# Nanobody design against the toxin RelE

This site on the addiction module toxin RelE poses a mixed chemical problem. A strand presents backbone groups that can take hydrogen bonds, while the helices beside it mix nonpolar side chains with lysines and a glutamate. A binder has to cover the greasy surface without burying polar groups that lack a partner. Structures and outcomes here are all computed, and no binding has been measured.

Target sequence: MYEAVFSNEFKKQLKKLKKKDKSMYERLEKKIKNILIEPSHFKHLRNVLKDEQRTQLGPFVLRFKVSENRIYFITFRHHDFAY

Starting nanobody (VHH): QVQLVETGGGLVQAGGSLRLSCAASGSISSFDQIGWFRQAPGKEREFVATIASIFGLTYYADSVKGRFTISRDNGKNMVYLQMHSLKPEDTAIYYCAASDVQGDFSPESYQYWGQGTQVTVSS

Co-folded model of the target and the binder:
Amino acid sequence: MYEAVFSNEFKKQLKKLKKKDKSMYERLEKKIKNILIEPSHFKHLRNVLKDEQRTQLGPFVLRFKVSENRIYFITFRHHDFAY
Amino acid sequence: QVQLVETGGGLVQAGGSLRLSCAASGSISSFDQIGWFRQAPGKEREFVATIASIFGLTYYADSVKGRFTISRDNGKNMVYLQMHSLKPEDTAIYYCAASDVQGDFSPESYQYWGQGTQVTVSS
């Protein structure tokens, strides 16, 4: 299982999401745990410009980057504001 | 202002089980990580296990994987280390430690430390 590293912006987004939308927070938790077990399942969704990977969860986009034994979770934003 | 107090250490036979507890004076959810280190006589302090505030993610040293389980109870403000299949090599002082920031698993990445509790595993 990979080590998770959360950006400061991601931590702020998690705090807001937990308060506003507990159901999506729990869905995101499960998604992140799956990514940490098998990140190669998400290589097909990769954004090659910055060596970042992206996946969707409802109307939100999760941005993350895999490096060595670590996965860096960068942002979780609504699709209209993710790019 | 932050205090960490370990309990549950003691003498146990090889193959036995023991549960360590860490009580925190502040909210354990306010730390990025809280967990356990150990130090055997004549050795440097080494990482055992940690639990993150975000999603309760757990991390283990290879030497304890499958035998030790870290958990937390936010309501009781406690972190636990459940130890099974104990070996004489597990004999050490066990320290509860916490970090305000996410870092590596070195002792230098942890700002708050308990006084330690002795675990002795006899053959």
């Amino acid at each position: 299982m990979y080590e998770a590293v959360f950006s400061n912006e991601f931590k702020k987004q998690l705090k807001k999401l937990k308060k506003k939308d507990k159901s999506m927070y729990e869905r995101l938790e499960k998604k992140i745990k799956n990514i940490l077990i098998e990140p190669s399942h998400f290589k097909h969704l990769r954004n090659v410009l910055k060596d970042e990977q992206r996946t969707q969860l409802g109307p939100f986009v999760l941005r993350f980057k895999v490096s060595e034994n670590r996965i860096y979770f960068i942002t979780f934003r609504h699709h209209d504001f993710a790019y | 202002q932050v205090q960490l107090v370990e309990t549950g250490g003691g003498l146990v036979q090889a193959g036995g089980s023991l549960r360590l507890s860490c009580a925190a004076s502040g909210s354990i959810s306010s730390f990025d990580q809280i967990g356990w280190f150990r130090q055997a006589p004549g050795k440097e302090r080494e990482f055992v296990a940690t639990i993150a505030s975000i999603f309760g993610l757990t991390y283990y040293a290879d030497s304890v994987k499958g035998r030790f389980t870290i958990s937390r109870d936010n309501g009781k403000n406690m972190v636990y280390l459940q130890m099974h299949s104990l070996k004489p090599e597990d004999t050490a002082i066990y320290y509860c430690a916490a970090s305000d920031v996410q870092g590596d698993f070195s002792p230098e990445s942890y700002q708050y430390w308990g006084q330690g509790t002795q675990v002795t595993v006899s053959s």

Numbering runs sequentially along each chain, not by an antibody scheme. At the start, the binder's CDR2 residues I54, F55 and L57 cluster around RelE's F6 and the helices. Binder residues Y59 (CDR2), Q102 and F105 (CDR3) meet the strand, and D32 (CDR1) forms a salt bridge with RelE's K11. Each variant is built on the running best, initially this design, and compared with it. Swaps are always in the binder.

## 1. I54F + F55I + Y59R

This triple swap in CDR2 is predicted to weaken binding greatly. Originally, I54 rests on RelE's F6, K11 and L14, F55 lies against the helices, and Y59 hydrogen bonds to the backbone of RelE's A4. The variant has no reliable docked position. It reshapes two nonpolar side chains and adds a charge all at once, so no single swap can be blamed.

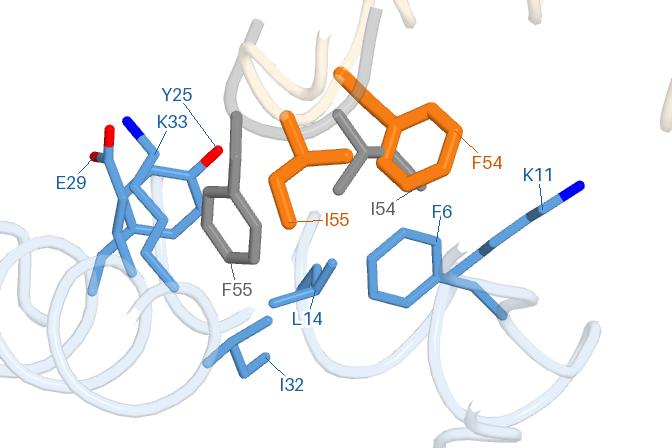
F55I and I54F laid onto the earlier design's pose near RelE's F6, L14 and Y25, with old side chains gray, new ones orange and target residues blue. These views use one predicted model apiece and draw its polar contacts as dashes; some don't hold up in repeat predictions, and the text doesn't count them.

## 2. F55L

With F55L alone, the modelled interface deteriorates sharply. The binder's F55 touches RelE's F6, L14, Y25, E29 and I32, and its backbone hydrogen bonds to K33. With leucine, the complex cannot be placed with confidence. Leucine is also hydrophobic, but it is smaller and not flat, which suggests that spanning this patch takes the size and shape of the ring.

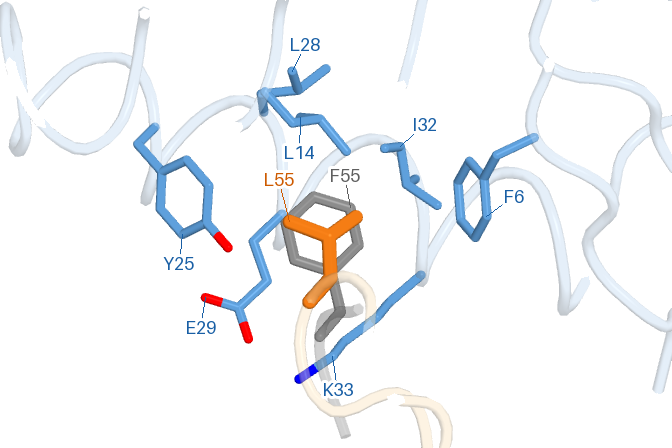
F55L among RelE's F6, L14, Y25, E29 and I32.

## 3. L57Q + Y59K + D104G

The result is a large predicted loss, with no dependable binding geometry. Glutamine puts a polar amide where L57 lay against RelE's F6, K33 and L36. Lysine removes the Y59 ring from beside RelE's E3. D104, in CDR3, only grazed the target's R70. The CDR2 swaps disturb more contact and are the likelier causes, though none of the three is isolated.

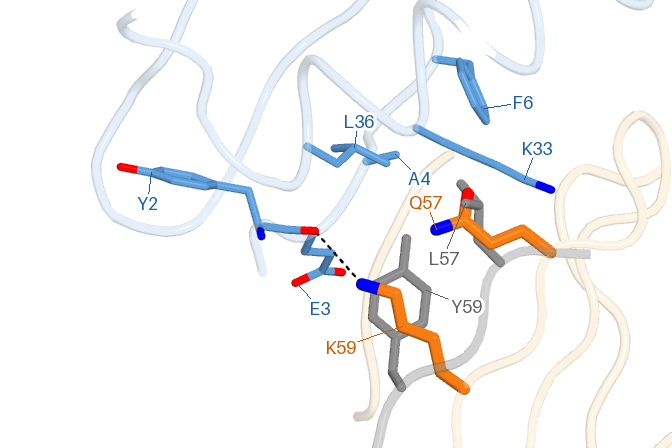
L57Q and Y59K near RelE's E3, A4, F6 and L36.

## 4. D32Q + F55Y + L57Y

Predicted affinity decreases steeply, and the binder's placement becomes uncertain. D32Q removes the charge that paired with RelE's K11. F55Y adds a hydroxyl to a ring in largely nonpolar surroundings, and L57Y puts a much bigger residue next to RelE's F6 and L36. Lost charge pairing, a buried hydroxyl or crowding could each contribute.

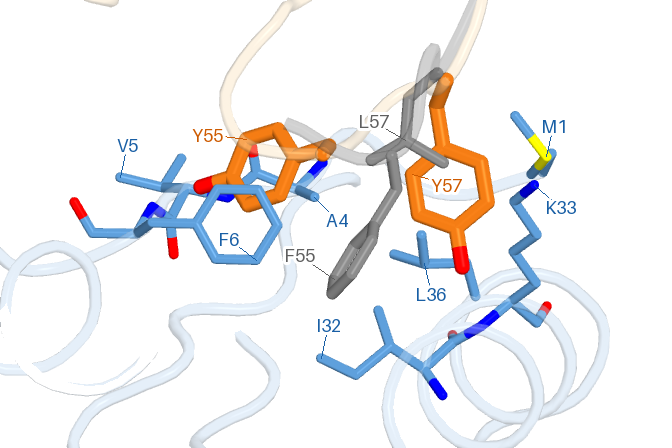
F55Y and L57Y laid onto the earlier design's pose, beside RelE's F6, I32, K33 and L36.

## 5. L57M

L57M is inferior by the score. Leucine contacts RelE's F6, K33 and L36, whereas the methionine variant yields no trustworthy arrangement. Methionine keeps the nonpolar character but is unbranched and more flexible, so this spot may prefer a compact, branched side chain.

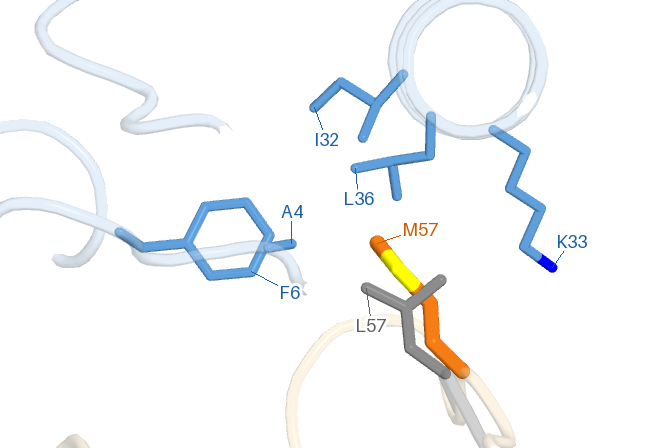
L57M beside RelE's F6, I32, K33 and L36.

## 6. V101R

V101R leaves predicted binding essentially unchanged. Neither valine nor arginine at this CDR3 position makes a lasting contact with RelE, which probably explains why so large a change in size and charge is tolerated. The starting design remains the running best.

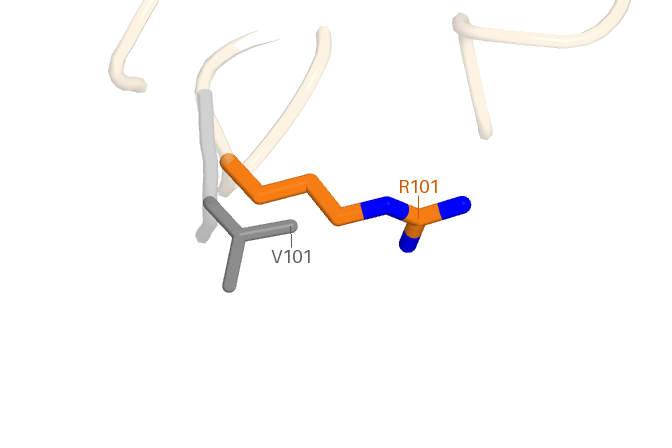
V101R, with no target residue close enough to be drawn.

## 7. F55M + L57M + G103Y

This variant is far inferior by the score, and its position on RelE is unresolved. Two flexible methionines replace the ring and the branched side chain that covered RelE's F6 and the helices. In CDR3, a bulky tyrosine replaces G103, which only brushed the target's E3. L57M is already unfavorable alone, and the larger drop suggests that one or both of the other swaps add to the cost.

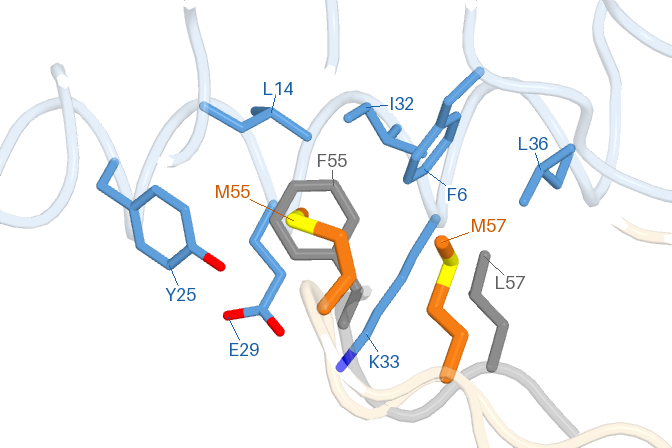
F55M and L57M against RelE's F6, L14, Y25, I32 and L36.

## 8. Q102Y

Q102Y is predicted to weaken binding. The CDR3 glutamine hydrogen bonds to the backbone of RelE's A4 and leans on V5. Tyrosine lies against A4 and F6 without that bond, while the binder's F55 picks up RelE's L28. The new packing apparently does not make up for losing an amide that can pair with the strand backbone.

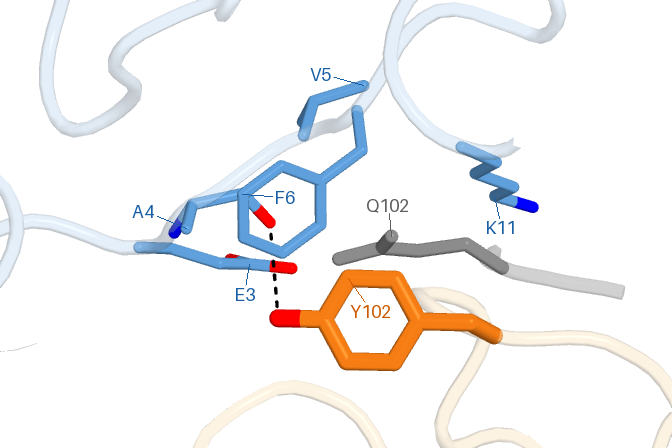
Q102Y along RelE's A4, V5 and F6.

## 9. Y59F

Y59F brings a predicted loss. The binder's tyrosine rests on RelE's E3 and hydrogen bonds to the A4 backbone, and with phenylalanine the docking is no longer assured. The two residues differ only by a hydroxyl, so that group probably helps anchor CDR2 to the strand.

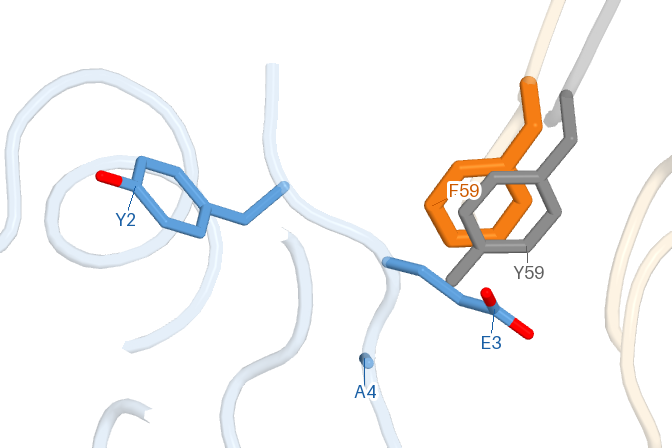
Y59F beside RelE's Y2, E3 and A4.

## 10. A52L + L57I + V101R

The modelled interface improves, and this variant becomes the running best with all three swaps. In CDR2, L52 lightly touches RelE's A4 and F6, where alanine had no stable contact. I57 keeps leucine's partners, F6, K33 and L36. R101 still has no lasting contact.

The neighbors shift as well. The binder's F55 gives up RelE's F6 and gains L28, while Y59 adds packing against RelE's Y2 and a hydrogen bond to its backbone. V101R was neutral alone, so a better seating of CDR2 is the likely explanation, but the shares of A52L and L57I cannot be separated.

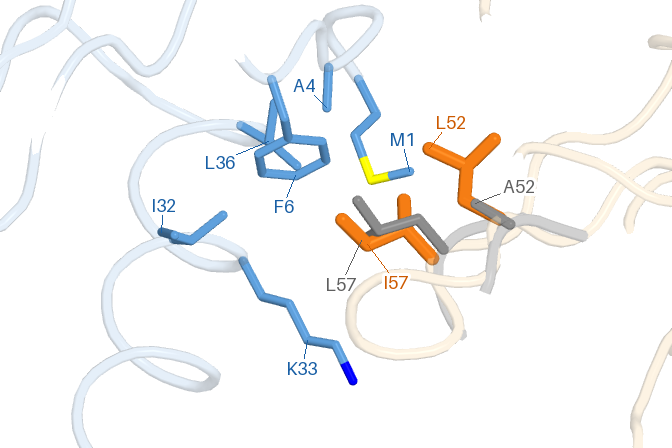
L57I and A52L near RelE's A4, F6, K33 and L36.

## 11. Y59H

With Y59H, predicted affinity decreases. In the running best, Y59 lies along RelE's M1, Y2 and E3 and hydrogen bonds to the backbones of Y2 and A4. Histidine retains only the E3 contact. It is aromatic and polar too, but seems too short to reach the same backbone groups.

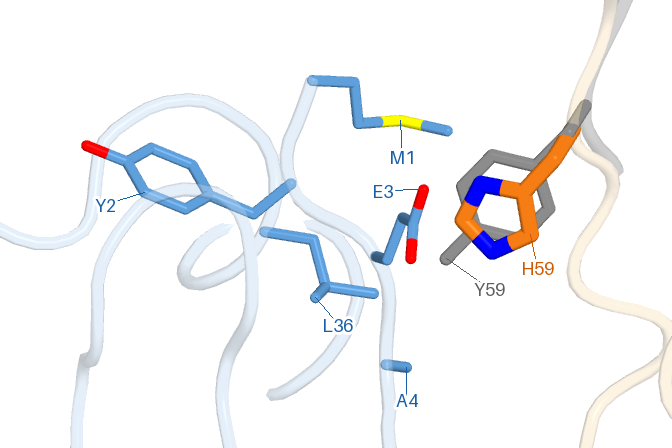
Y59H alongside RelE's M1, Y2, E3 and A4.

## 12. Q33R

Q33R gives a large predicted gain and is carried forward into the running best. The binder's Q33, in CDR1, has no persistent contact with the target, and arginine just reaches RelE's E3. A long, positive side chain near that glutamate could provide electrostatic attraction. No salt bridge appears, however, and so light a touch does not explain the size of the gain.

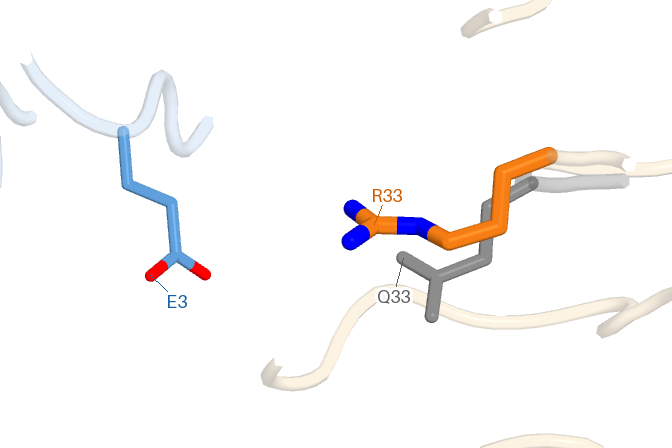
Q33R near RelE's E3.

## 13. Y59K

Y59K is predicted to weaken binding substantially. Lysine hydrogen bonds to the backbone of RelE's M1, but loses tyrosine's packing on M1, Y2 and E3 and its bonds to Y2 and A4. A flexible chain appears to be a poor substitute for a ring that holds its polar tip in place, even with an acidic target residue nearby.

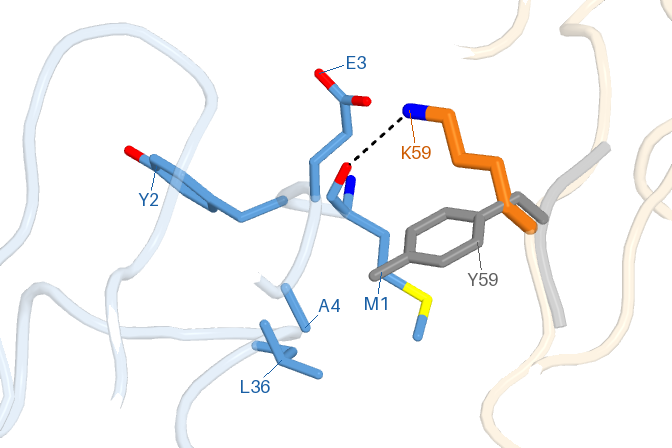
Y59K next to RelE's M1, Y2, E3 and A4.

## 14. F55N

The modelled interface deteriorates severely with F55N. In the running best, the binder's F55 covers RelE's L14, Y25, L28, E29 and I32. The asparagine variant has no convincing bound position. A small polar amide is unlikely to fill this mostly nonpolar space and, together with F55L, the result points to a need for the broad ring.

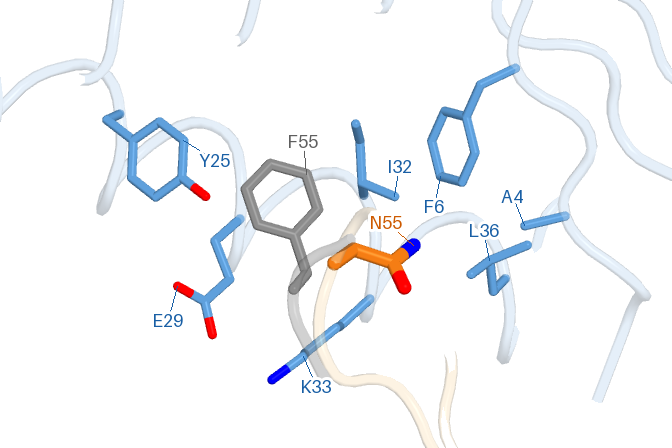
F55N laid onto the earlier design's pose, near RelE's Y25, E29, I32 and K33.

## 15. Q102M

Q102M produces a large predicted loss. The binder's glutamine now contacts RelE's V5 and F6, and its hydrogen bond goes to the F6 backbone. Methionine keeps only the V5 contact. The salt bridge between the binder's D32 and RelE's K11, absent from the running best, returns without rescuing the variant. Methionine is similar in length to glutamine, so the amide is probably what matters, as with Q102Y.

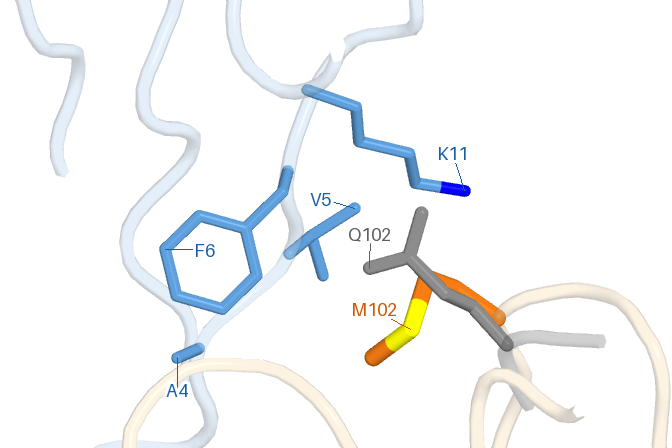
Q102M beside RelE's A4, V5, F6 and K11.

## 16. F55L + I57W + T58A

By the score, this CDR2 combination is much inferior, and no well-defined complex emerges. F55L shrinks the side chain facing RelE's helices, while I57W puts a bulky indole where isoleucine met F6, K33 and L36. T58 only skimmed the target's M1. F55L was very costly alone in the starting design and could account for the result, so little can be concluded about the other two swaps.

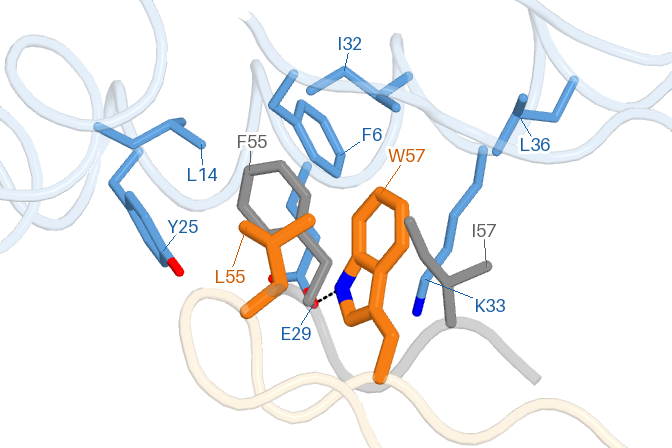
F55L and I57W among RelE's F6, L14, Y25, I32 and L36.

## 17. Y59R

Predicted affinity decreases markedly with Y59R. Arginine keeps the contact with RelE's M1 and the bond to the Y2 backbone, but loses the A4 bond and the packing on Y2 and E3. Elsewhere, the binder's F105 gains RelE's M1 and I54 loses L14. As with lysine, a flexible cation reproduces only part of what tyrosine does, and it may also shift the binder on the target.

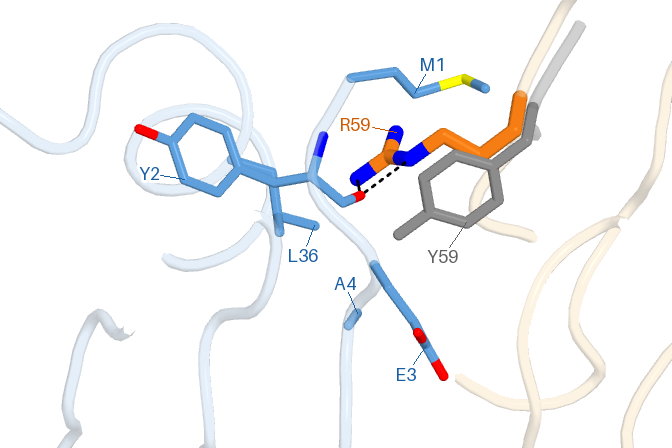
Y59R near RelE's M1, Y2, E3 and A4.

## 18. Y59F

Made on the current running best, Y59F is a large predicted loss. Phenylalanine lies against RelE's M1, Y2, E3 and A4, so the packing survives, but both hydrogen bonds to the target backbone disappear. This is the clearest sign that the hydroxyl matters. The contacts do not explain why histidine, which also loses both bonds, costs less.

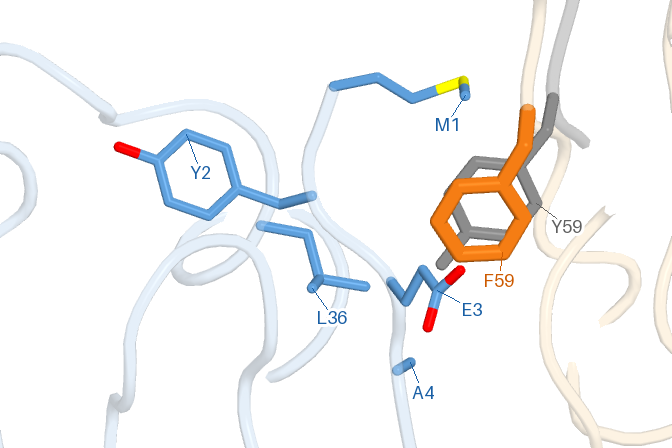
Y59F against RelE's M1, Y2, E3 and A4.

## 19. I57N

I57N is predicted to weaken binding greatly. Isoleucine sits against RelE's F6, K33 and L36, and with asparagine the binder has no credible placement. The two side chains are not far apart in size, so the likely problem is a polar amide facing a phenyl ring and a leucine, neither of which can pair with it.

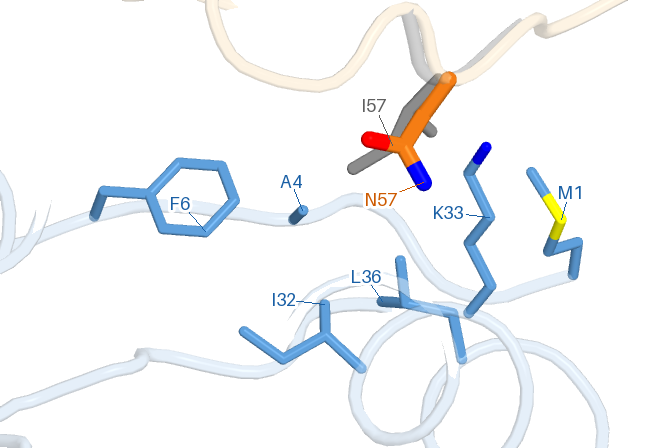
I57N laid onto the earlier design's pose, beside RelE's F6, K33 and L36.

## The final design

The best design overall is variant 12, which carries Q33R + A52L + L57I + V101R. It is far superior to the start by the score, and its interface is predicted with confidence.

Final sequence: QVQLVETGGGLVQAGGSLRLSCAASGSISSFDRIGWFRQAPGKEREFVATILSIFGITYYADSVKGRFTISRDNGKNMVYLQMHSLKPEDTAIYYCAASDRQGDFSPESYQYWGQGTQVTVSS

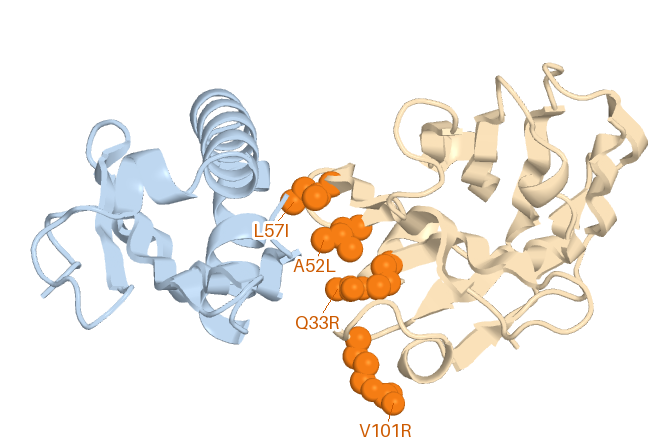
The whole final complex, with RelE pale blue, the nanobody pale orange and the side chains that differ from the start as orange spheres.

## What this target wants from a binder

On the helical side, the predictions favor a closely fitted nonpolar cluster in CDR2. Binder position 55 does best with phenylalanine, spread over RelE's L14, Y25, L28, E29 and I32. Position 57 suits a branched aliphatic residue, isoleucine or leucine, against F6, K33 and L36. The binder's I54 completes the cluster on RelE's F6, K11 and L14, though it is never varied alone.

Along the strand, the predictions favor side chains that both pack and hydrogen bond to the target backbone: tyrosine at binder position 59 for RelE's Y2 and A4, and glutamine at 102 for F6. The binder's F105 adds packing on RelE's E3. At the rim, arginine at binder position 33, near E3, gives a large predicted gain. Leucine at 52 belongs to a favorable combination, and position 101 accepts either valine or arginine.

The swaps to avoid, by these predictions, are smaller non-aromatic residues at 55, methionine or a polar amide at 57, and those that give up the backbone hydrogen bonds at 59 or 102. Positive charge near RelE's E3 is favored at binder position 33, but not at the expense of the tyrosine at 59.